The target was a protein from an Oscillospiraceae bacterium containing an RNA polymerase sigma-70 region 4 domain: MDKQEQKKQYLSAYLLQEAKIERLKRMIDKNPANEKLYKEYIEKSQKIRTEIEEKISAVDDELLSELLFQKYVFGHTLEQVGYIINYSKRQTERLHRKALEKLIL

The starting binder was a nanobody of 114 residues: QVQLVESGGGLVQAEGSLRLSCLVSGDVPDTVLLGWYRQAPGKQREFVARILSPRAIAYADSVRGRFTISKDNSKKTLYLQMGSLQPEDTAVYYCRLLSLVVYWGQGTQVTVSS

The two are predicted to dock like this:
């Protein structure tokens, strides 16, 4: 299927893993006896987040890499990213597509 | 809130070295992207280097091999070791912290004489 869509799915996992980690931390608080198991799941989720961060950082264009951090790590919409990087919504959408093109999985 | 304070700028001769520091204070989020930017007179502010972790570092092409970004989490300090300085490196250098909000420092002047 479309490479752009595959890359969006990959990057979207970041915030899902963040939410999973927060849930697991709450589960440790409720069930301390399972702490070792839940910490193993947390470590796996943190590894996924770290891999995504490294892939975004490897994009060879500072603006494009920042756009990906803003959208997928910090959870902004493309409109919000546009305000942050001082580009119109339309230009930010074009930059988003270019950033995904440069992203290497 | 987060505050960023740069230091270590000054006047240096070409081929010299400087080390910039940026002290990060306040309520700092767990995940932050720290970086250095610079602005020469009459030019737009440009990217120099950024660090998320020791394995997630990036440099502008113009400084790759000459500058080294690092951080010391225990001292809450971001560093930029600048070597082989040239007059073209003359600029105000800014520390930047990216999270849900972007924070900038006040800047520190670096002047490289020929």

Both chains are numbered sequentially, without an antibody numbering scheme. Everything said here about binding was estimated from computed structures, and none of it has been tested by experiment.

The site was mostly helical, with acidic residues near an aromatic patch formed by Phe69 and Phe74. From the nanobody's framework, Tyr37 and Phe47 met target Glu62. Leu33 in CDR1 and Leu52 in CDR2 lay against Phe69, while CDR2's Arg50 and Arg55 reached Ser65 and Glu54. CDR3 contacted the target from Glu66 to His76.

## Mutant 1: Ala56His

We begin in CDR2, where Ala56His was predicted to be deleterious. The alanine had only grazed target Ser57, and with histidine the complex could not be modelled reliably. There may have been too little room for a ring.

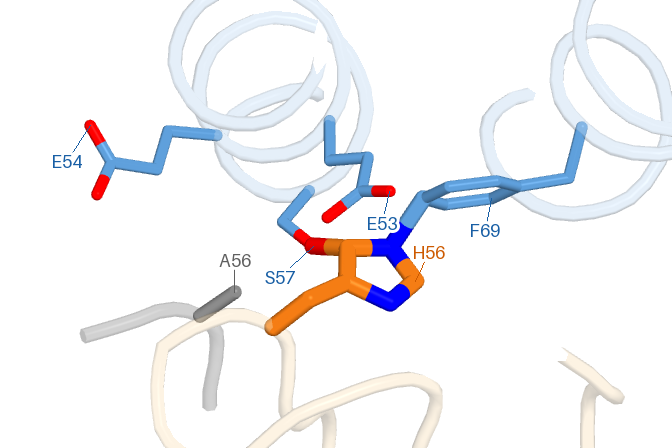
Ala56His near target Glu53, Glu54 and Ser57, with the old side chain gray, the new one orange and target residues blue. These views use one predicted model apiece and draw its polar contacts as dashes; the text follows the consensus of the predictions, so the two can differ.

## Mutant 2: Arg50Thr

Arg50Thr, in the same loop, ranked lower than the starting design. Arginine had hydrogen-bonded to target Ser65, and the mutant had no dependable placement. Threonine can form hydrogen bonds too, but was probably too short to reach.

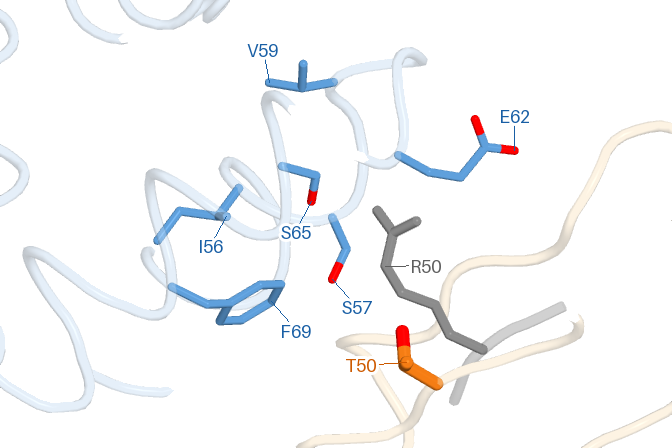
Arg50Thr with target Glu62, Ser65 and Phe69.

## Mutant 3: Arg50Glu

Reversing the charge with Arg50Glu gave a predicted loss. The model left the binding arrangement uncertain. Besides removing the arginine that bonded to target Ser65, this replacement plausibly put a negative charge too near Glu62.

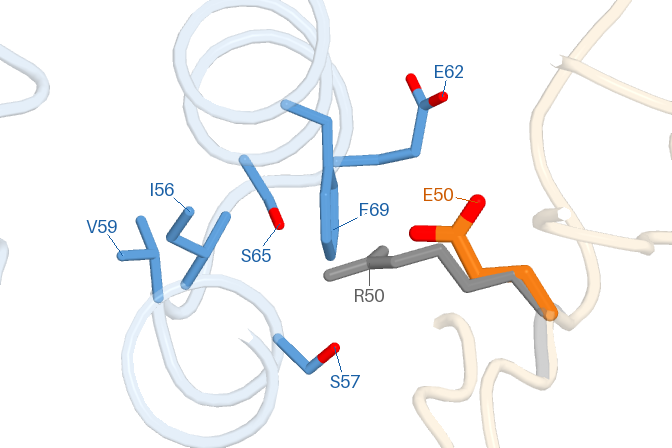
Arg50Glu laid onto the earlier design's pose, near target Glu62 and Ser65.

## Mutant 4: Ser99Met

In CDR3, Ser99Met was predicted to be deleterious. Serine had made only glancing contact with target Gln70 and Phe74, and the methionine mutant found no convincing fit. A long, nonpolar chain may have been hard to accommodate here.

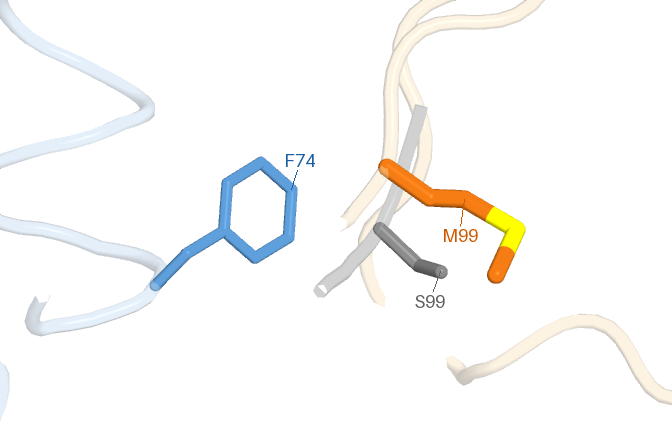
Ser99Met beside target Phe74.

## Mutant 5: Leu33Phe and Arg55Asp

Together, Leu33Phe and Arg55Asp ranked lower. Leu33 had rested on target Phe69, and Arg55 had formed a salt bridge with Glu54. The mutant's position was unresolved. Crowding by the ring or repulsion between aspartate and Glu54 could each have been responsible.

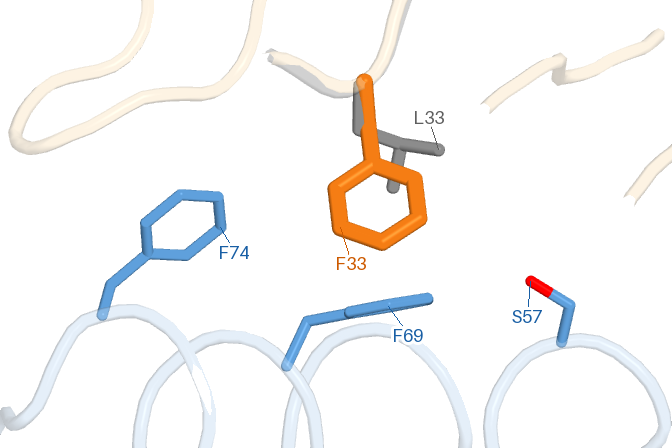
Leu33Phe laid onto the earlier design's pose, with target Phe69 and Phe74.

## Mutant 6: Leu98Ala

Leu98Ala, in CDR3, brought a large predicted gain and became the best design so far. Leucine had pressed against target Glu66, Gln70 and Phe74, whereas alanine only brushed the last two. Meanwhile, binder Ile57 gained a backbone hydrogen bond to target Ser57.

Why would less contact help? Perhaps the leucine had propped the surfaces apart, and trimming it let the rest of the nanobody settle. The following mutants carried Ala98.

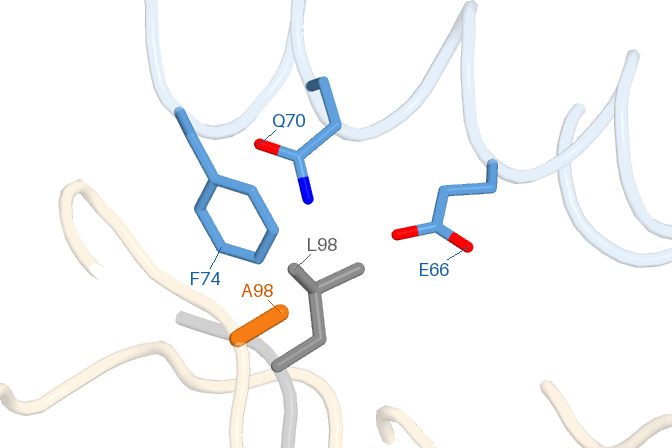
Leu98Ala facing target Glu66, Gln70 and Phe74.

## Mutant 7: Leu100Asn

Further along CDR3, Leu100Asn ranked below the best design so far. Leucine had lain against target His76 and bonded to it through the backbone. Asparagine made only faint contact with Phe74 and His76, suggesting that the greasy side chain had helped hold the loop in place.

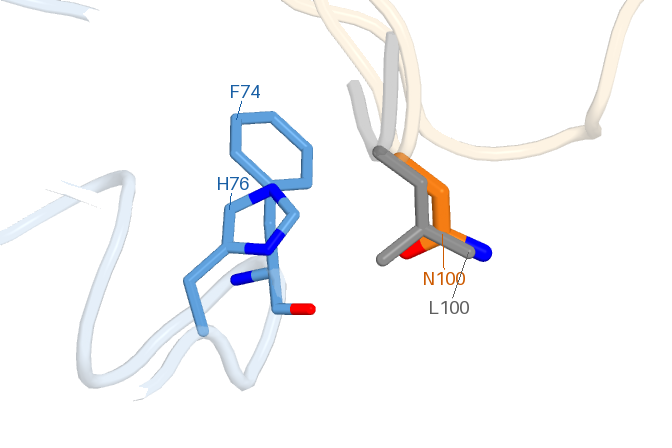
Leu100Asn near target Phe74 and His76.

## Mutant 8: Leu33Met and Ser99Val

The pair Leu33Met and Ser99Val produced a large predicted loss. In the best design so far, Leu33 touched both target Phe69 and Phe74, and Ser99 made a backbone hydrogen bond to His76. No trustworthy complex emerged, and the two replacements could not be judged separately.

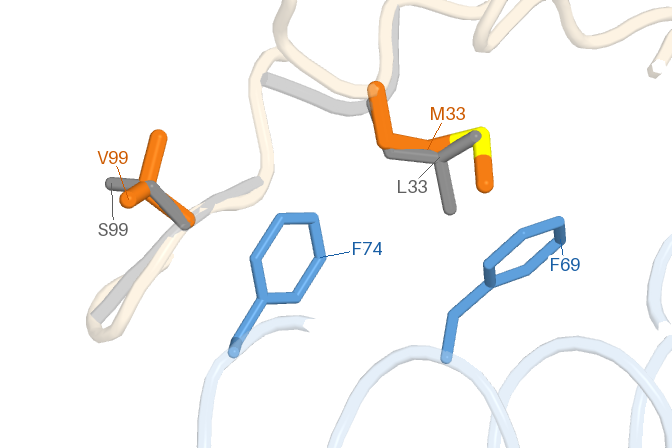
Leu33Met and Ser99Val laid onto the earlier design's pose, with target Phe69 and Phe74.

## Mutant 9: Arg50Lys

Arg50Lys kept the positive charge and was predicted to be deleterious. Lysine preserved the hydrogen bond to target Ser65 and added one to the backbone of Glu62, while binder Thr31 came against Phe74. However, the backbone bond from binder Ile57 to target Ser57 disappeared. Local contacts had perhaps come at the expense of the fit nearby.

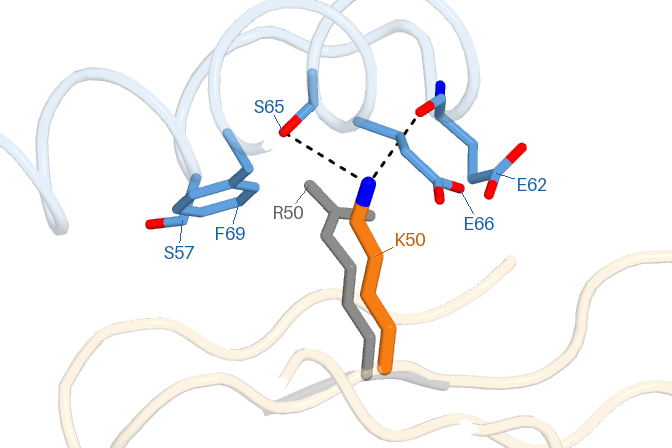
Arg50Lys among target Ser57, Glu62, Ser65 and Glu66.

## Mutant 10: Arg50Gln

With Arg50Gln, the design ranked far lower and could not be placed with any assurance. Glutamine is polar, but shorter than arginine and uncharged. Both reach toward target Ser65 and positive charge near Glu62 may therefore have mattered.

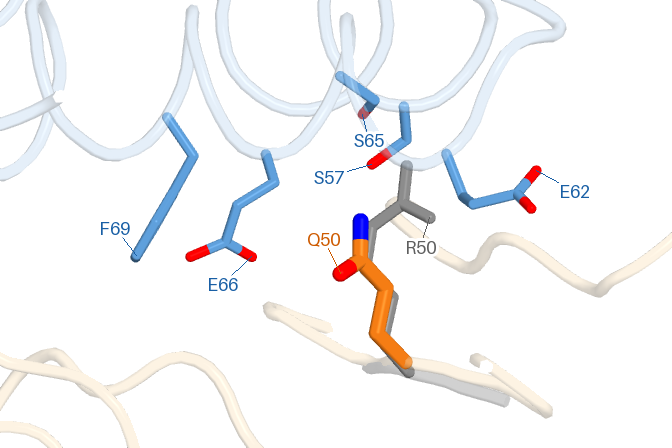
Arg50Gln near target Glu62, Ser65 and Glu66.

## Mutant 11: Ala56Ser and Leu100Ile

Ala56Ser with Leu100Ile was predicted to be strongly deleterious. Ala56 had by now settled against target Glu53, and Leu100 against His76. The mutant yielded no reliable arrangement, so its contacts could not explain why such modest changes cost so much.

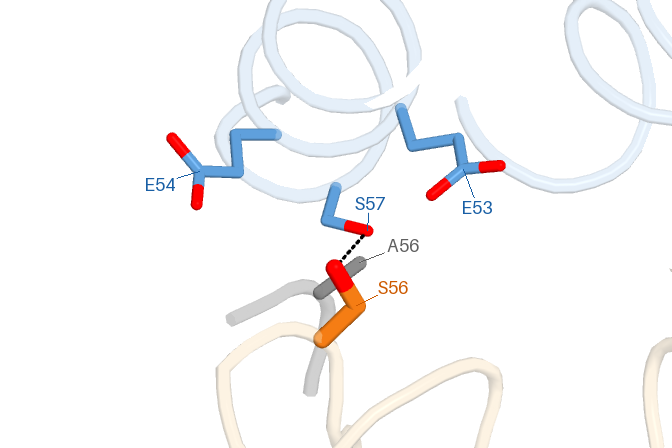
Ala56Ser beside target Glu53, Glu54 and Ser57.

## Mutant 12: Leu33Tyr

On its own, Leu33Tyr gave a large predicted loss. Leucine had fitted against target Phe69 and Phe74, but the tyrosine mutant's placement was doubtful. An aromatic patch need not welcome another ring, and this spot seemed to suit leucine's compact, branched shape.

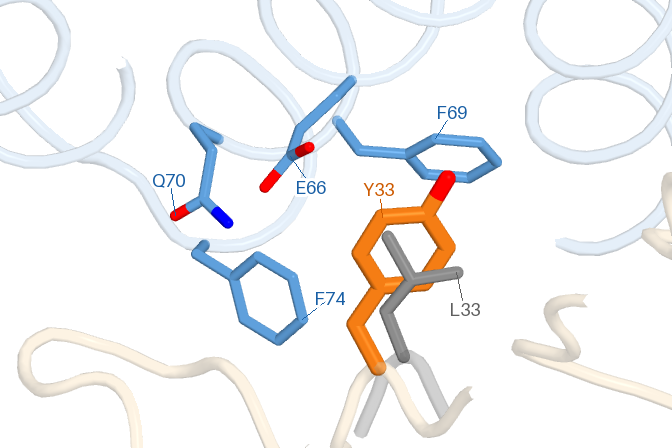
Leu33Tyr with target Glu66, Phe69, Gln70 and Phe74.

## Mutant 13: Arg96Gly and Leu100Met

Combining Arg96Gly and Leu100Met made the design rank much lower, with no credible model of the complex. Glycine could not supply Arg96's salt bridge to target Glu66, and methionine altered the side chain that had met His76. Either replacement might have unsettled CDR3.

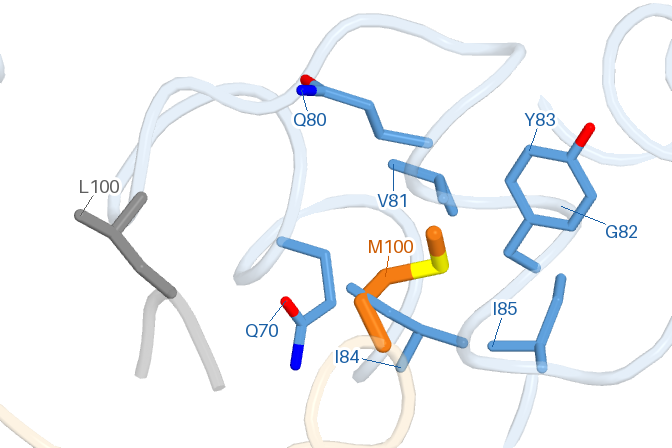
Leu100Met laid onto the earlier design's pose, near target Gln70, Gln80 and Ile84.

## Mutant 14: Ser99Pro

Ser99Pro was predicted to be highly deleterious, and left the binding geometry undetermined. Serine's hydrogen bond to target His76 had run through its backbone. Proline lacks a backbone NH and restricts the chain's shape, so it may have disrupted that part of the loop.

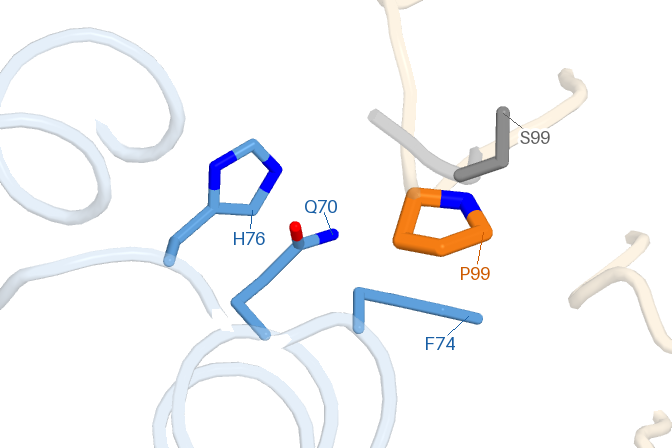
Ser99Pro near target Gln70, Phe74 and His76.

## Mutant 15: Arg50His

A large predicted loss followed Arg50His, for which no clear docking arrangement appeared. Histidine is shorter than arginine, more rigid and usually neutral, so it probably could not reproduce the approach to target Ser65.

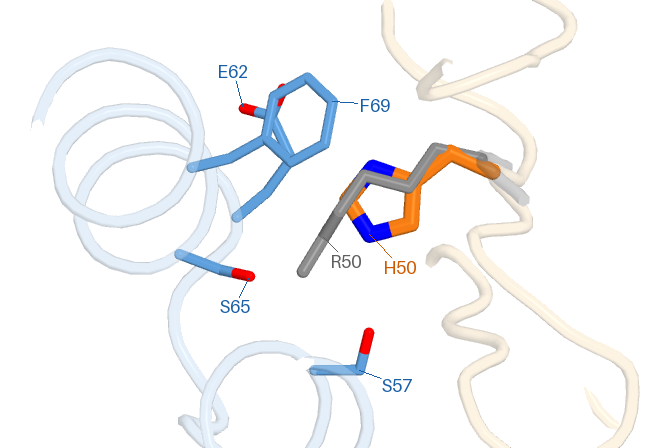
Arg50His with target Glu62, Ser65 and Phe69.

## Mutant 16: Thr31Arg and Ser99Asn

Thr31Arg and Ser99Asn together ranked far higher, and both were carried forward. In CDR1, threonine had hydrogen-bonded to target Arg49. Arginine instead formed a salt bridge with Glu18 and lay against Phe74, although its charge sat close to that of Arg49.

Asn99 still hydrogen-bonded to target His76, and added contact with Phe74 and a backbone bond to Gln70. Its small polar amide may have suited these neighbours better than methionine, valine or proline. Elsewhere, binder Leu33, Arg55 and Leu100 gained contact with target Glu66, Thr50 and Gln80, respectively. Neither replacement was tried alone, so the credit belonged to the pair.

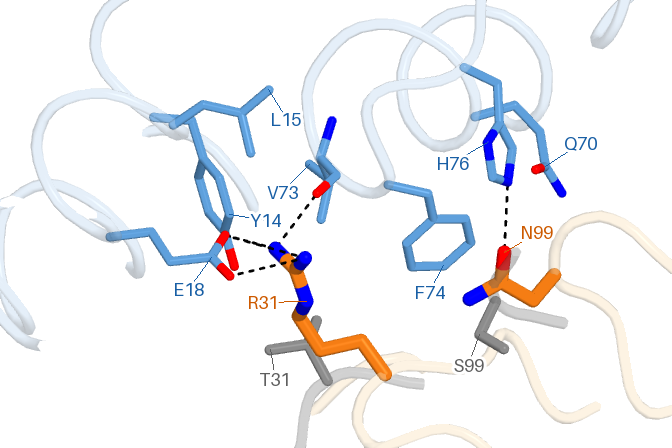
Thr31Arg and Ser99Asn with target Tyr14, Glu18, Gln70, Phe74 and His76.

## Mutant 17: Arg96Thr and Asn99Thr

Arg96Thr with Asn99Thr was predicted to be strongly deleterious. It removed the arginine paired with target Glu66 and the asparagine that met Gln70, Phe74 and His76. The resulting model was too uncertain to show which change mattered more.

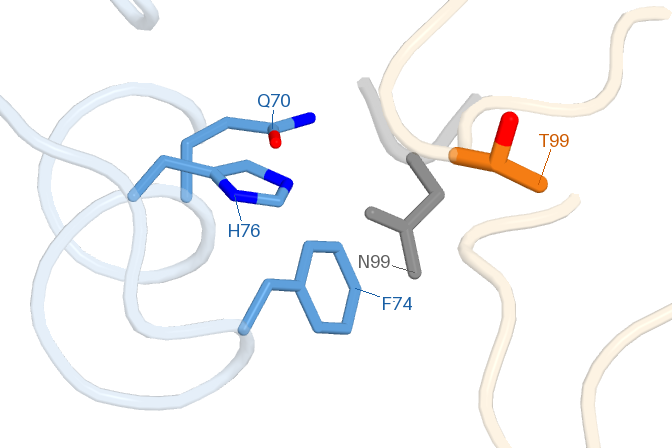
Asn99Thr laid onto the earlier design's pose, near target Gln70, Phe74 and His76.

## Mutant 18: Leu52Phe

Back in CDR2, Leu52Phe was predicted to be beneficial and joined the best design so far. Phenylalanine retained leucine's contacts with target Glu53, Phe69 and Phe74 and extended to Val73. Binder Arg50 also gained a hydrogen bond to the backbone of target Glu62. Unlike position 33, this spot apparently had spare room for a ring to cover more hydrophobic surface.

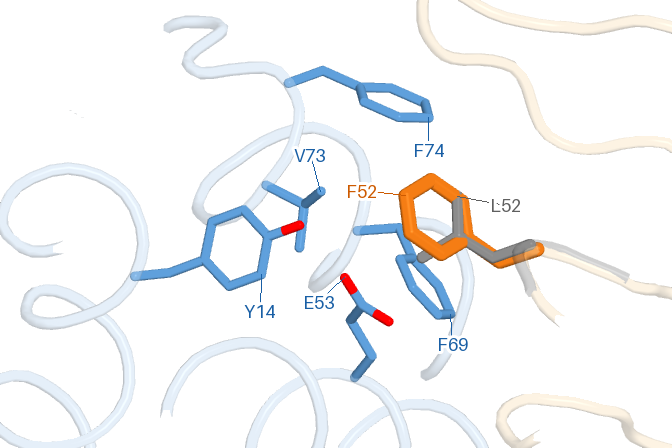
Leu52Phe among target Glu53, Phe69, Val73 and Phe74.

## Mutant 19: Ile57Leu and Arg96Pro

The mutant with Ile57Leu and Arg96Pro ranked far lower. Isoleucine's backbone bond to target Ser57 gave way to a light touch from leucine. Proline made no consistent contact in place of the Glu66 salt bridge, and binder Ser53 lost its hydrogen bond to target Glu53. The damage spanned both loops and could not be assigned to one replacement.

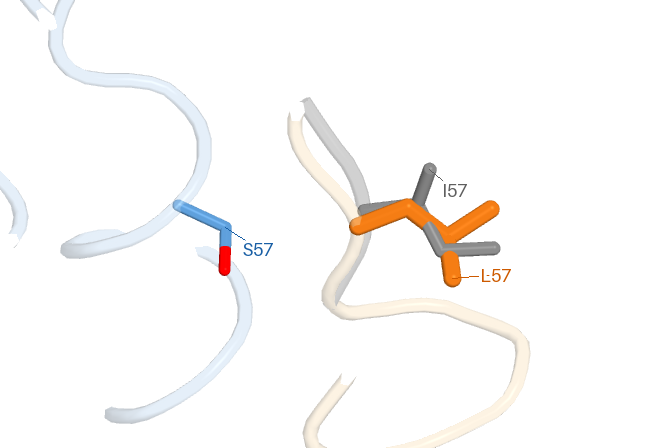
Ile57Leu beside target Ser57.

## What the predictions favored

The best design overall was mutant 18, carrying Thr31Arg, Leu52Phe, Leu98Ala and Ser99Asn: QVQLVESGGGLVQAEGSLRLSCLVSGDVPDRVLLGWYRQAPGKQREFVARIFSPRAIAYADSVRGRFTISKDNSKKTLYLQMGSLQPEDTAVYYCRLANLVVYWGQGTQVTVSS

It ranked far higher than the start, and its interface was predicted with confidence.

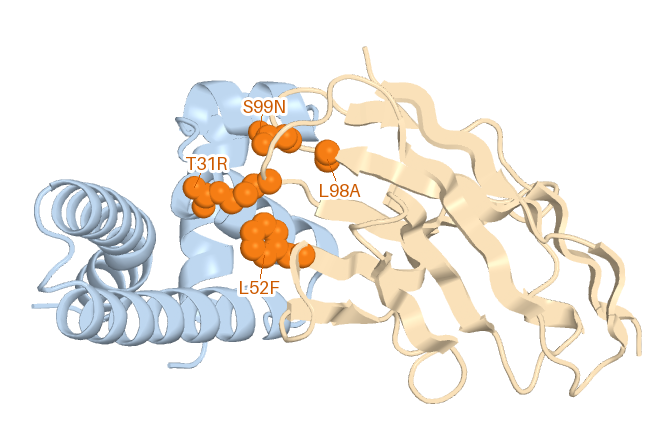
The final complex, with the target pale blue, the binder pale orange and side chains that differ from the start as orange spheres.

So what did this target want? Around its Phe69, Val73 and Phe74, the predictions favored carefully sized hydrophobic residues: leucine at binder position 33, phenylalanine at 52 and just an alanine at 98. They also favored keeping Ala56 against target Glu53, and Leu100 against His76, Gln80 and Ile84.

The target's glutamates were met by binder arginines, with Arg31 at Glu18, Arg55 at Glu54 and Arg96 at Glu66, though these were only ever changed alongside another position. The evidence was clearest for Arg50, bonded to target Ser65 and the Glu62 backbone, where even lysine ranked lower. Binder Asn99 bridged target Gln70 and His76, Ile57 held a backbone bond to Ser57, and framework Tyr37 and Phe47 stayed against Glu62.

The predictions argued against rings at binder positions 33 and 56, leucine's bulk at 98, methionine or proline at 99, asparagine at 100, and giving up the arginines along this acidic face.